# Changes to a minibinder for a CpXC domain-containing protein

The target is a CpXC domain-containing protein from Thermococci.

Target sequence: MAKCPVCGASLDWRDLIEQMLTLENAEDIFKDREEFLGKLKEFTFKCPVCGEEFLGKYLPMDEAEKVFELLNDFKGSIDWDNRKVRIRLNQLLALDKMLEEWDRRVKNVGHK

Starting binder sequence: GSPPMTNAEYRRAFVSIPRVILRVLRRTRGAKHRRRRIKRLVVAELTRLFPGIPVSVLDDGED

Modelled complex:
């Protein structure tokens, strides 16, 4: 579960990933698991609650890996050769359900 | 047919798709007819960002 290491506030992975996606080299970040996790650990996030900056290395890596896998599944949505984008609605909803489940865990479960 | 995507178009699509999806999922939370609304908003936003690239969202049902 993602928490700010400065104030302890629960963090939404959707907000965290949006911060990383503002990078000009975001394609390099999502090219494979090691690249994604390495860049995430070094990235300076801003807590939306307290405003303090923190390094991504303090975020839970098991959750980061799951976020990577879901986002990486959308690479198949880009048909380079035929110049089109095709997205499956169930992929969108699976991402939303996982992120929503993490938010609920903040209310009911201790640290793990 | 169509020419392939350029490297620049591919890079923009790669970053824009997750950004649009995350925003649409947040904006539609609790909405009536959410599946239809997500489909419409994602198609509309990505089509606006990538004129000339067909975008579709397949409603493959609940599994």
């Amino acid at each position: 579960m993602a928490k700010c290491p400065v104030c302890g506030a629960s963090l939404d992975w959707r907000d965290l990933i949006e911060q990383m996606l503002t990078l000009e080299n975001a394609e390099d970040i999502f090219k494979d698991r090691e690249e994604f996790l390495g860049k995430l650990k070094e990235f300076t996030f801003k807590c939306p609650v307290c405003g303090e900056e923190f390094l991504g290395k303090y975020l839970p890596m098991d959750e980061a890996e799951k976020v990577f896998e879901l986002l990486n599944d959308f690479k198949g949505s880009i048909d380079w050769d035929n110049r089109k984008v095709r997205i499956r609605l169930n992929q969108l909803l699976a991402l939303d359900k996982m992120l929503e489940e993490w938010d609920r865990r903040v209310k009911n479960v201790g640290h793990k | 047919g169509s020419p392939p995507m350029t490297n620049a178009e591919y890079r923009r699509a790669f970053v824009s798709i997750p950004r649009v999806i995350l925003r649409v999922l947040r904006r539609t939370r609790g909405a009536k007819h959410r599946r239809r609304r997500i489909k419409r908003l994602v198609v509309a936003e990505l089509t606006r960002l990538f004129p000339g690239i067909p975008v579709s969202v397949l409603d493959d049902g609940e599994d």

All structures and binding outcomes here are predictions from modelled interfaces, not measurements.

1. What happens when Pro3, in the binder's opening loop, changes to Asp? Predicted binding stays about the same. Either residue only grazes target Asp81 and Arg83, so the new charge finds no firm partner. The starting design remains the current lead.

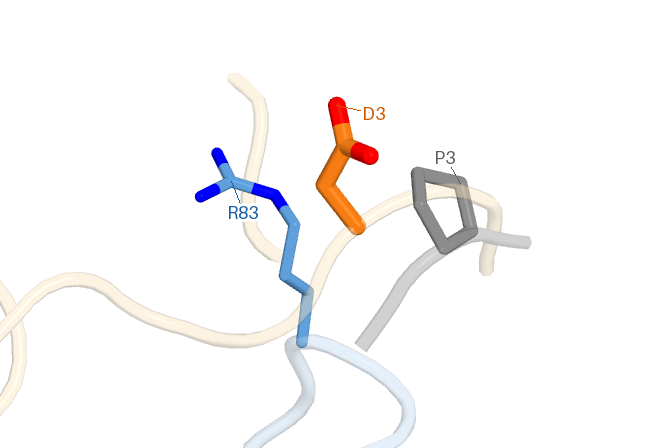
Pro3 to Asp near target Arg83, with the old side chain gray, the new one orange and target residues blue. Throughout, dashed lines are the polar contacts of just the one model drawn; the discussion ignores those that don't recur across predictions.

2. How does a candidate with Pro4 to Tyr in the opening loop, Arg11 to Tyr in the first helix and Val57 to Met in the strand fare? The modelled interface holds level, and the current lead stays. Tyr4 rests against target Trp80 and Asp81, and Met57 reaches target Ile87, but Tyr11 gives up a salt bridge to target Glu27. Gains and losses may cancel.

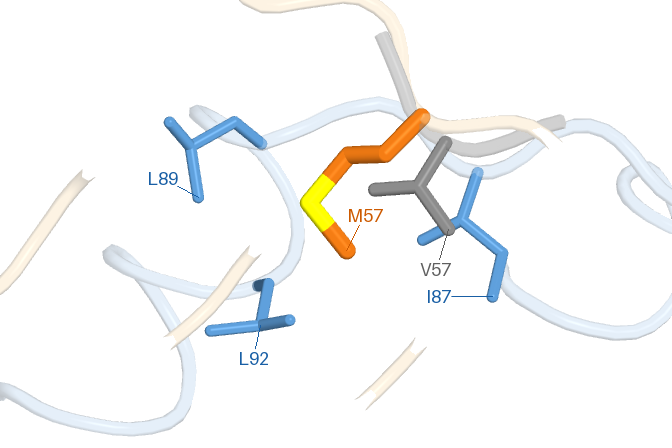
Val57 to Met beside target Ile87, Leu89 and Leu92.

3. What follows from Ile53 to Val, Leu58 to Glu and Gly61 to Asp, in and around the binder's strand? The candidate is predicted to bind much like the current lead and is set aside. Glu58 keeps the backbone hydrogen bonds to target Ile87 and Leu89 and adds a salt bridge to target Arg86, without net benefit.

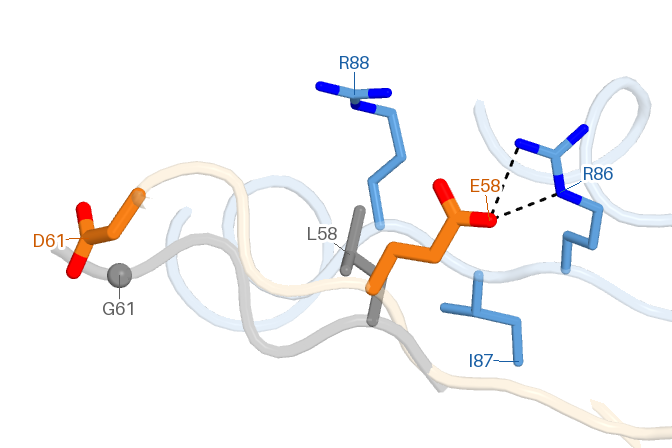
Leu58 to Glu and Gly61 to Asp, with target Arg86, Ile87 and Arg88.

4. Does Pro54 to Trp in the strand make a difference? Predicted binding hardly moves, so Pro54 stays. Trp adds a backbone hydrogen bond to target Arg83, which proline's lack of an amide hydrogen would hinder, and lies against target Arg86. However, binder Val55 loses contact with target Val85.

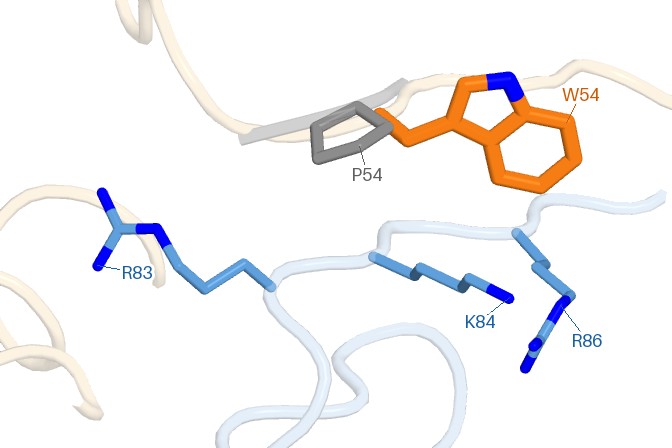
Pro54 to Trp beside target Arg83, Lys84 and Arg86.

5. What does Val57 to Ile do, further along the strand? It leaves the modelled interface about as good as before and is not kept. The larger side chain touches target Ile87 as well as Leu89, but extra packing here seems to count for little.

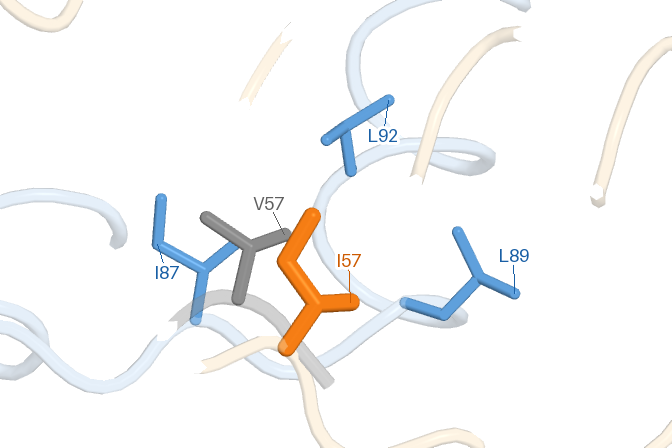
Val57 to Ile with target Ile87, Leu89 and Leu92.

6. What comes of Arg23 to Asn and Leu25 to Val in the first helix, with Ser56 to Phe in the strand? Predicted binding is similar, and the current lead stands. Asn23 forfeits a salt bridge to target Glu18, while Val25 still meets target Asp96. Phe56 preserves the backbone pairing and leans on target Lys84 and Arg86, perhaps offsetting the loss.

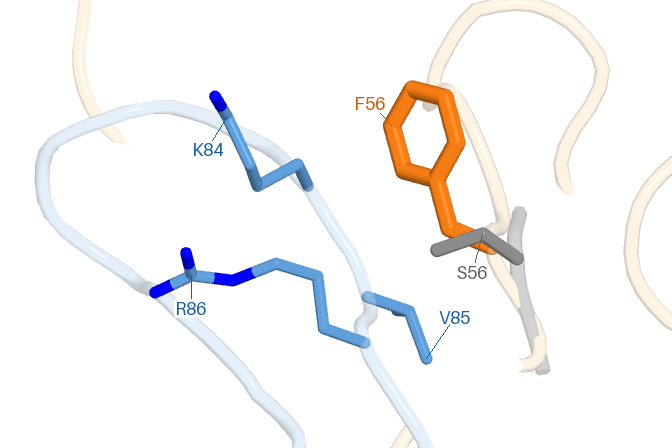
Ser56 to Phe beside target Lys84, Val85 and Arg86.

7. How do Asn7 to Met and Leu22 to Arg in the first helix, plus Asp63 to Asn at the tail, affect the binder? Together they are predicted to impair binding and are dropped. Leu22 sits against target Arg14 and Ile17, whereas Arg22 trades Ile17 for target Leu99 and brings a positive charge close to Arg14. Repulsion is a plausible cause, though not isolated, since the other changed positions show no shift in contacts.

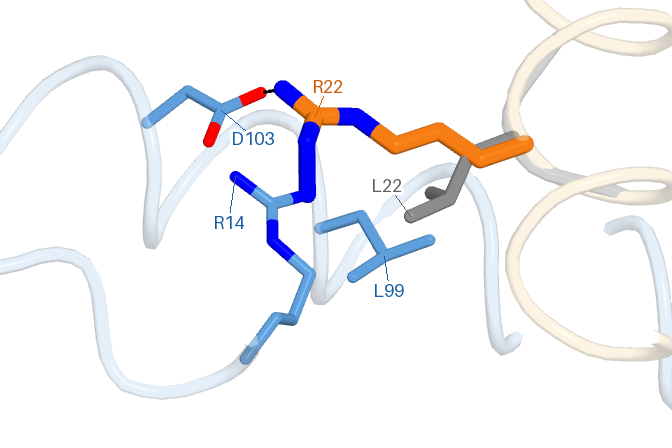
Leu22 to Arg near target Arg14, Leu99 and Asp103, with the old binder laid onto the new pose.

8. What is the effect of Asp60 to Phe in the tail? The modelled interface rates about the same, so Asp60 stays. Phe loses a salt bridge to target Arg88 and a hydrogen bond to target Asn90. These appear dispensable, although a new salt bridge from binder Arg29 to target Glu100 may compensate.

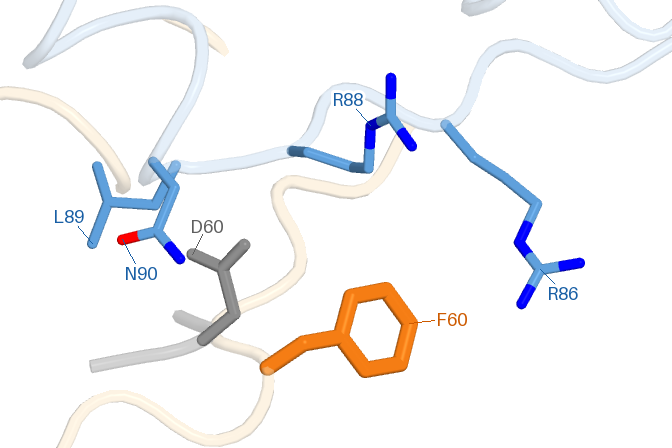
Asp60 to Phe with target Arg86, Arg88, Leu89 and Asn90.

9. How does the binder respond to Asn7 to Arg, Leu22 to Met and Arg26 to Glu, all in the first helix? It is predicted to bind better and becomes the current lead. Position 7 exchanges contact with target Trp80 for salt bridges to target Glu27 and Asp28. Uncharged Met22 lies against target Arg14 and Leu99, and position 26 switches its salt bridge from target Asp15 to Arg14. Better charge matching probably helps, but no single change can take the credit.

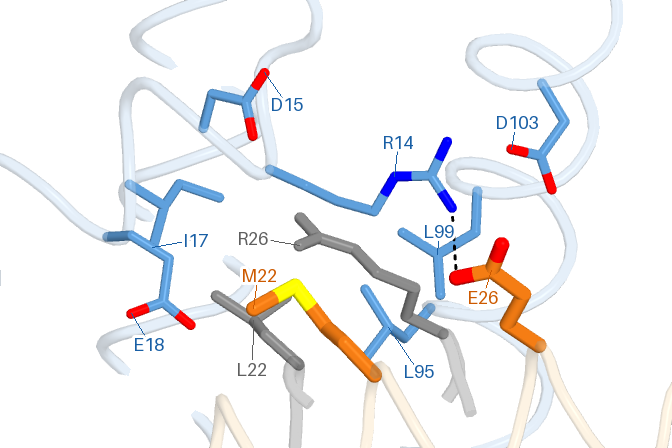
Leu22 to Met and Arg26 to Glu among target residues including Arg14, Asp15 and Leu99.

10. What does Ile53 to Val do alone, just before the strand? Predicted binding is essentially unchanged, and Ile53 is retained. Both side chains contact target Arg83 and Lys84, suggesting that the extra carbon matters little.

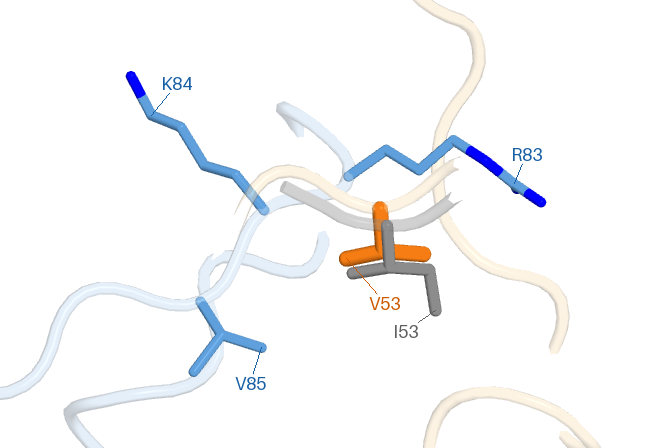
Ile53 to Val beside target Arg83, Lys84 and Val85.

11. What results from Arg7 to Lys and Tyr10 to Met in the first helix, with Leu58 to Phe in the strand? The modelled interface deteriorates, and the current lead stays. Despite its charge, Lys7 does not hold the salt bridges to target Glu27 and Asp28. Met10 keeps target Trp80 but loses Glu27 and Ile78. These losses may outweigh the new contact between Phe58 and target Arg86.

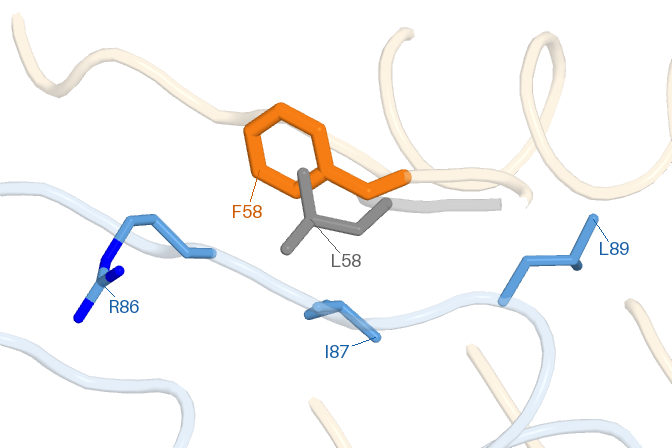
Leu58 to Phe with target Arg86, Ile87 and Leu89.

12. How does Arg11 to Phe in the first helix fare? It is predicted to diminish binding, so Arg11 remains. In the current lead, Arg11 donates hydrogen bonds to the backbone of target Thr22, Leu23 and Glu24. Phe rests on target Ala26 and Glu27 but cannot replace those bonds. The starting design lacks them, which may explain why Tyr is tolerated in candidate 2.

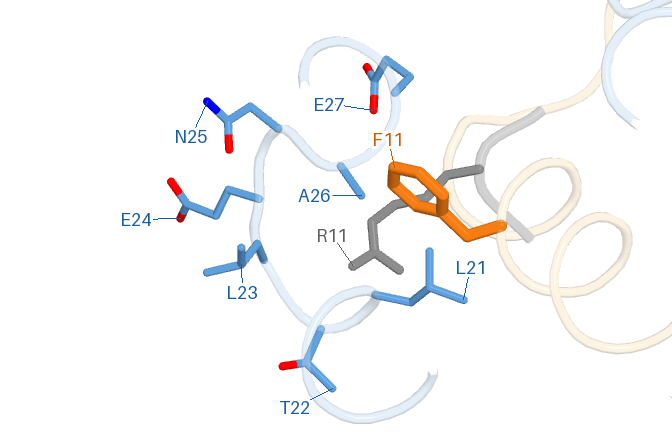
Arg11 to Phe along the target stretch from Leu21 to Glu27.

13. What happens with the loop changes Met5 to Trp, Arg29 to Tyr and Gly52 to Gln? This candidate is predicted to bind worse and is set aside. Trp5 keeps Met's packing partners but loses the backbone pairing with target Trp80. Tyr29 gives up salt bridges to target Asp96 and Glu100, and Gln52 makes no lasting contact. Either of the first two changes could plausibly be responsible.

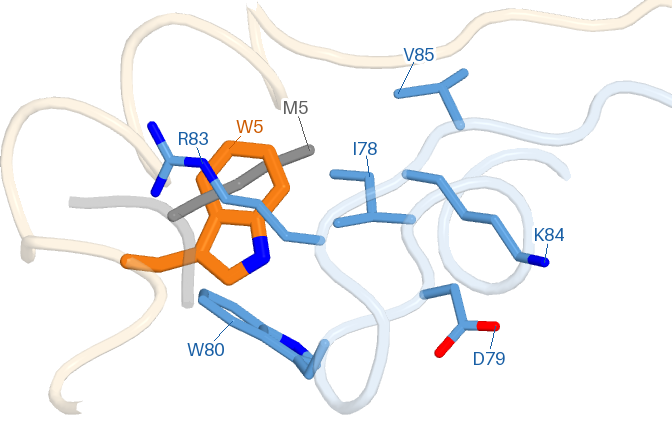
Met5 to Trp among target residues including Ile78, Trp80 and Arg83.

14. Does Phe50 to Leu, in the loop before the strand, matter? The modelled interface improves, making this the current lead. Phe has no steady target contact and Leu only brushes target Val85, so direct packing explains little. The effect may be indirect, as binder Pro4 and Met5 gain contacts with target Asp81 and Lys84, respectively.

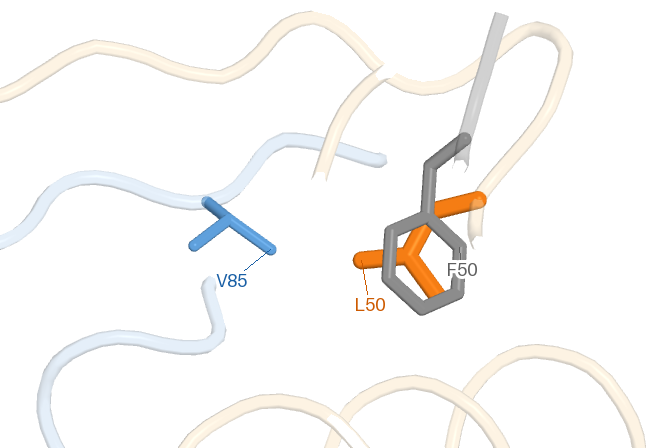
Phe50 to Leu near target Val85.

15. What follows from Ile21 to Ser in the first helix? It is predicted to boost binding and is carried forward. Ile fits against target Phe74 and Leu92, which Ser scarcely reaches, so its own contacts do not explain the result. A smaller residue may let its neighbours settle: binder Ile17 now meets target Ile87, and binder Met22 meets target Leu95.

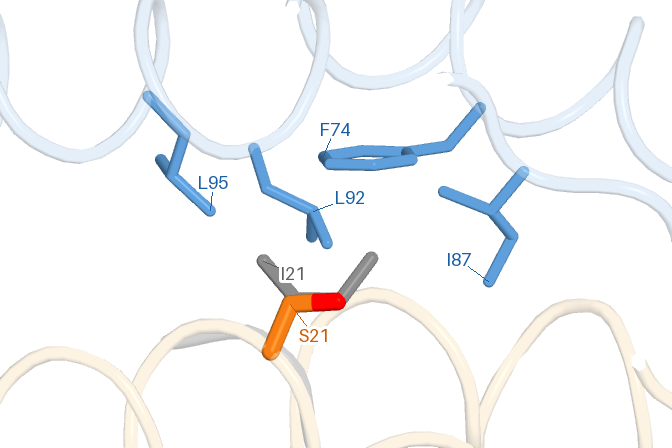
Ile21 to Ser with target Phe74, Ile87, Leu92 and Leu95.

16. What do Tyr10 to Phe in the first helix, Pro54 to Asp in the strand and Asp59 to Ser in the tail do together? They are predicted to improve binding, and all enter the current lead. Phe10 adds target Lys75 to the ring's contacts with Glu27, Ile78 and Trp80. Asp54 adds backbone pairing with target Arg83, while position 59 still only skims target Leu89. Trp54 makes the same pairing without benefit in candidate 4, so that bond may not be the explanation.

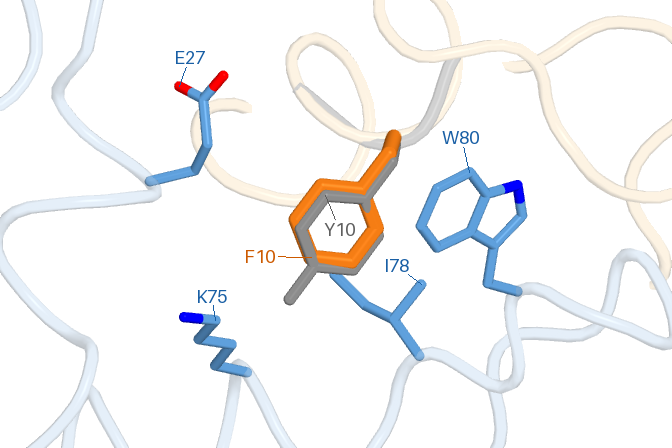
Tyr10 to Phe among target Glu27, Lys75, Ile78 and Trp80.

17. What comes of Met5 to Gln and Thr6 to Glu in the opening loop, with Ile17 to Lys in the first helix? The candidate is predicted to bind far worse and is dropped. Its placement is too uncertain to assign contacts. In the current lead, Ile17 nestles among target Phe74, Ile78, Val85 and Ile87, and Met5 lies against target Ile78, Trp80 and Arg83. Burying charged or polar groups there is probably costly, though the changes are not separated.

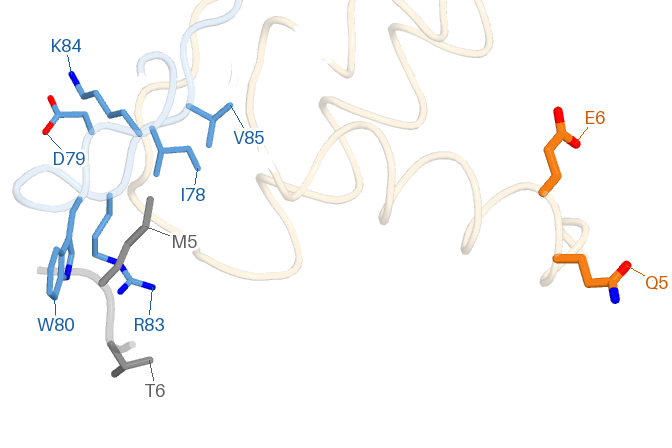
Met5 to Gln and Thr6 to Glu near target Ile78, Trp80 and Arg83, with the candidate laid onto the earlier design's pose.

18. What is the effect of Glu62 to Asp in the tail? Predicted binding holds steady, and Glu62 stays. Neither acidic side chain engages the target consistently, so length probably matters little here.

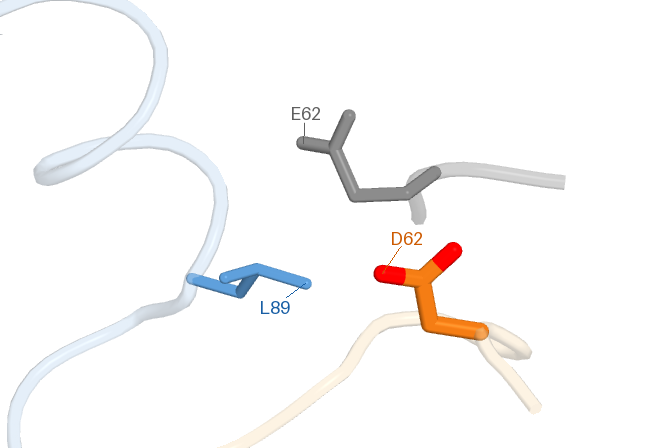
Glu62 to Asp with target Leu89, the old binder laid onto the new pose.

19. How does Leu50 to Tyr, in the loop before the strand, turn out? The modelled interface deteriorates, so Leu50 is kept. Tyr loses the faint contact with target Val85, while binder Ala13 and Pro18 lose their packing against target Ile78 and Leu21, respectively. As Phe also trails Leu, an aromatic ring here may disturb how the first helix sits.

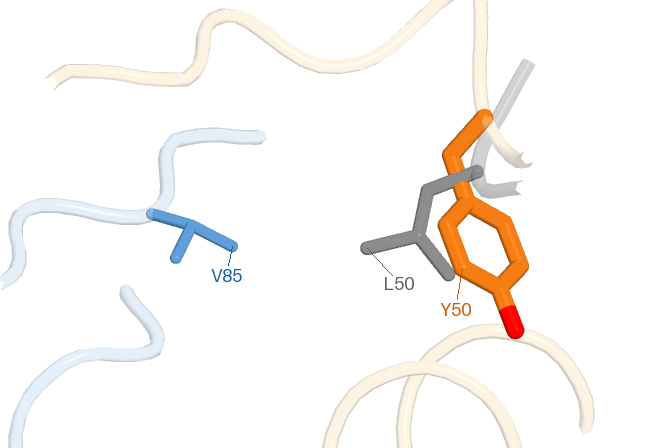
Leu50 to Tyr near target Val85.

The best design overall is candidate 16, which has a confidently modelled interface and is predicted to bind far better than the start. It carries Asn7 to Arg, Tyr10 to Phe, Ile21 to Ser, Leu22 to Met, Arg26 to Glu, Phe50 to Leu, Pro54 to Asp and Asp59 to Ser.

Final binder sequence: GSPPMTRAEFRRAFVSIPRVSMRVLERTRGAKHRRRRIKRLVVAELTRLLPGIDVSVLSDGED

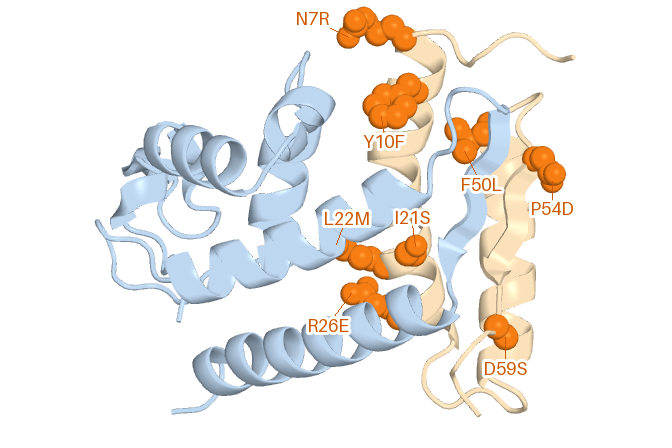
The whole final complex, with the target pale blue, the binder pale orange and side chains that differ from the start as orange spheres.

The predictions favor a binder whose Met5, Phe10, Phe14 and Ile17 form a hydrophobic face over the target surface around Phe30, Phe74, Ile78 and Trp80, with binder Met22 and Leu25 covering target Leu95 and Leu99. Alongside, binder positions 54, 56 and 58 pair with the target backbone from Arg83 to Leu89, and that pairing survives varied side chains.

Around this core, they favor matched polar partners: binder Arg11 for target Glu27 and the nearby backbone, binder Glu26 for target Arg14, and binder Arg29 for target Asp96, Glu100 and Asp103. They also prefer Ser to Ile at binder position 21, and Leu to Phe or Tyr at 50. They disfavor Phe at 11 and, judging only from combined changes, a positive charge at 22 or polar replacements at 5 and 17. Extra bulk along the strand brings no predicted gain.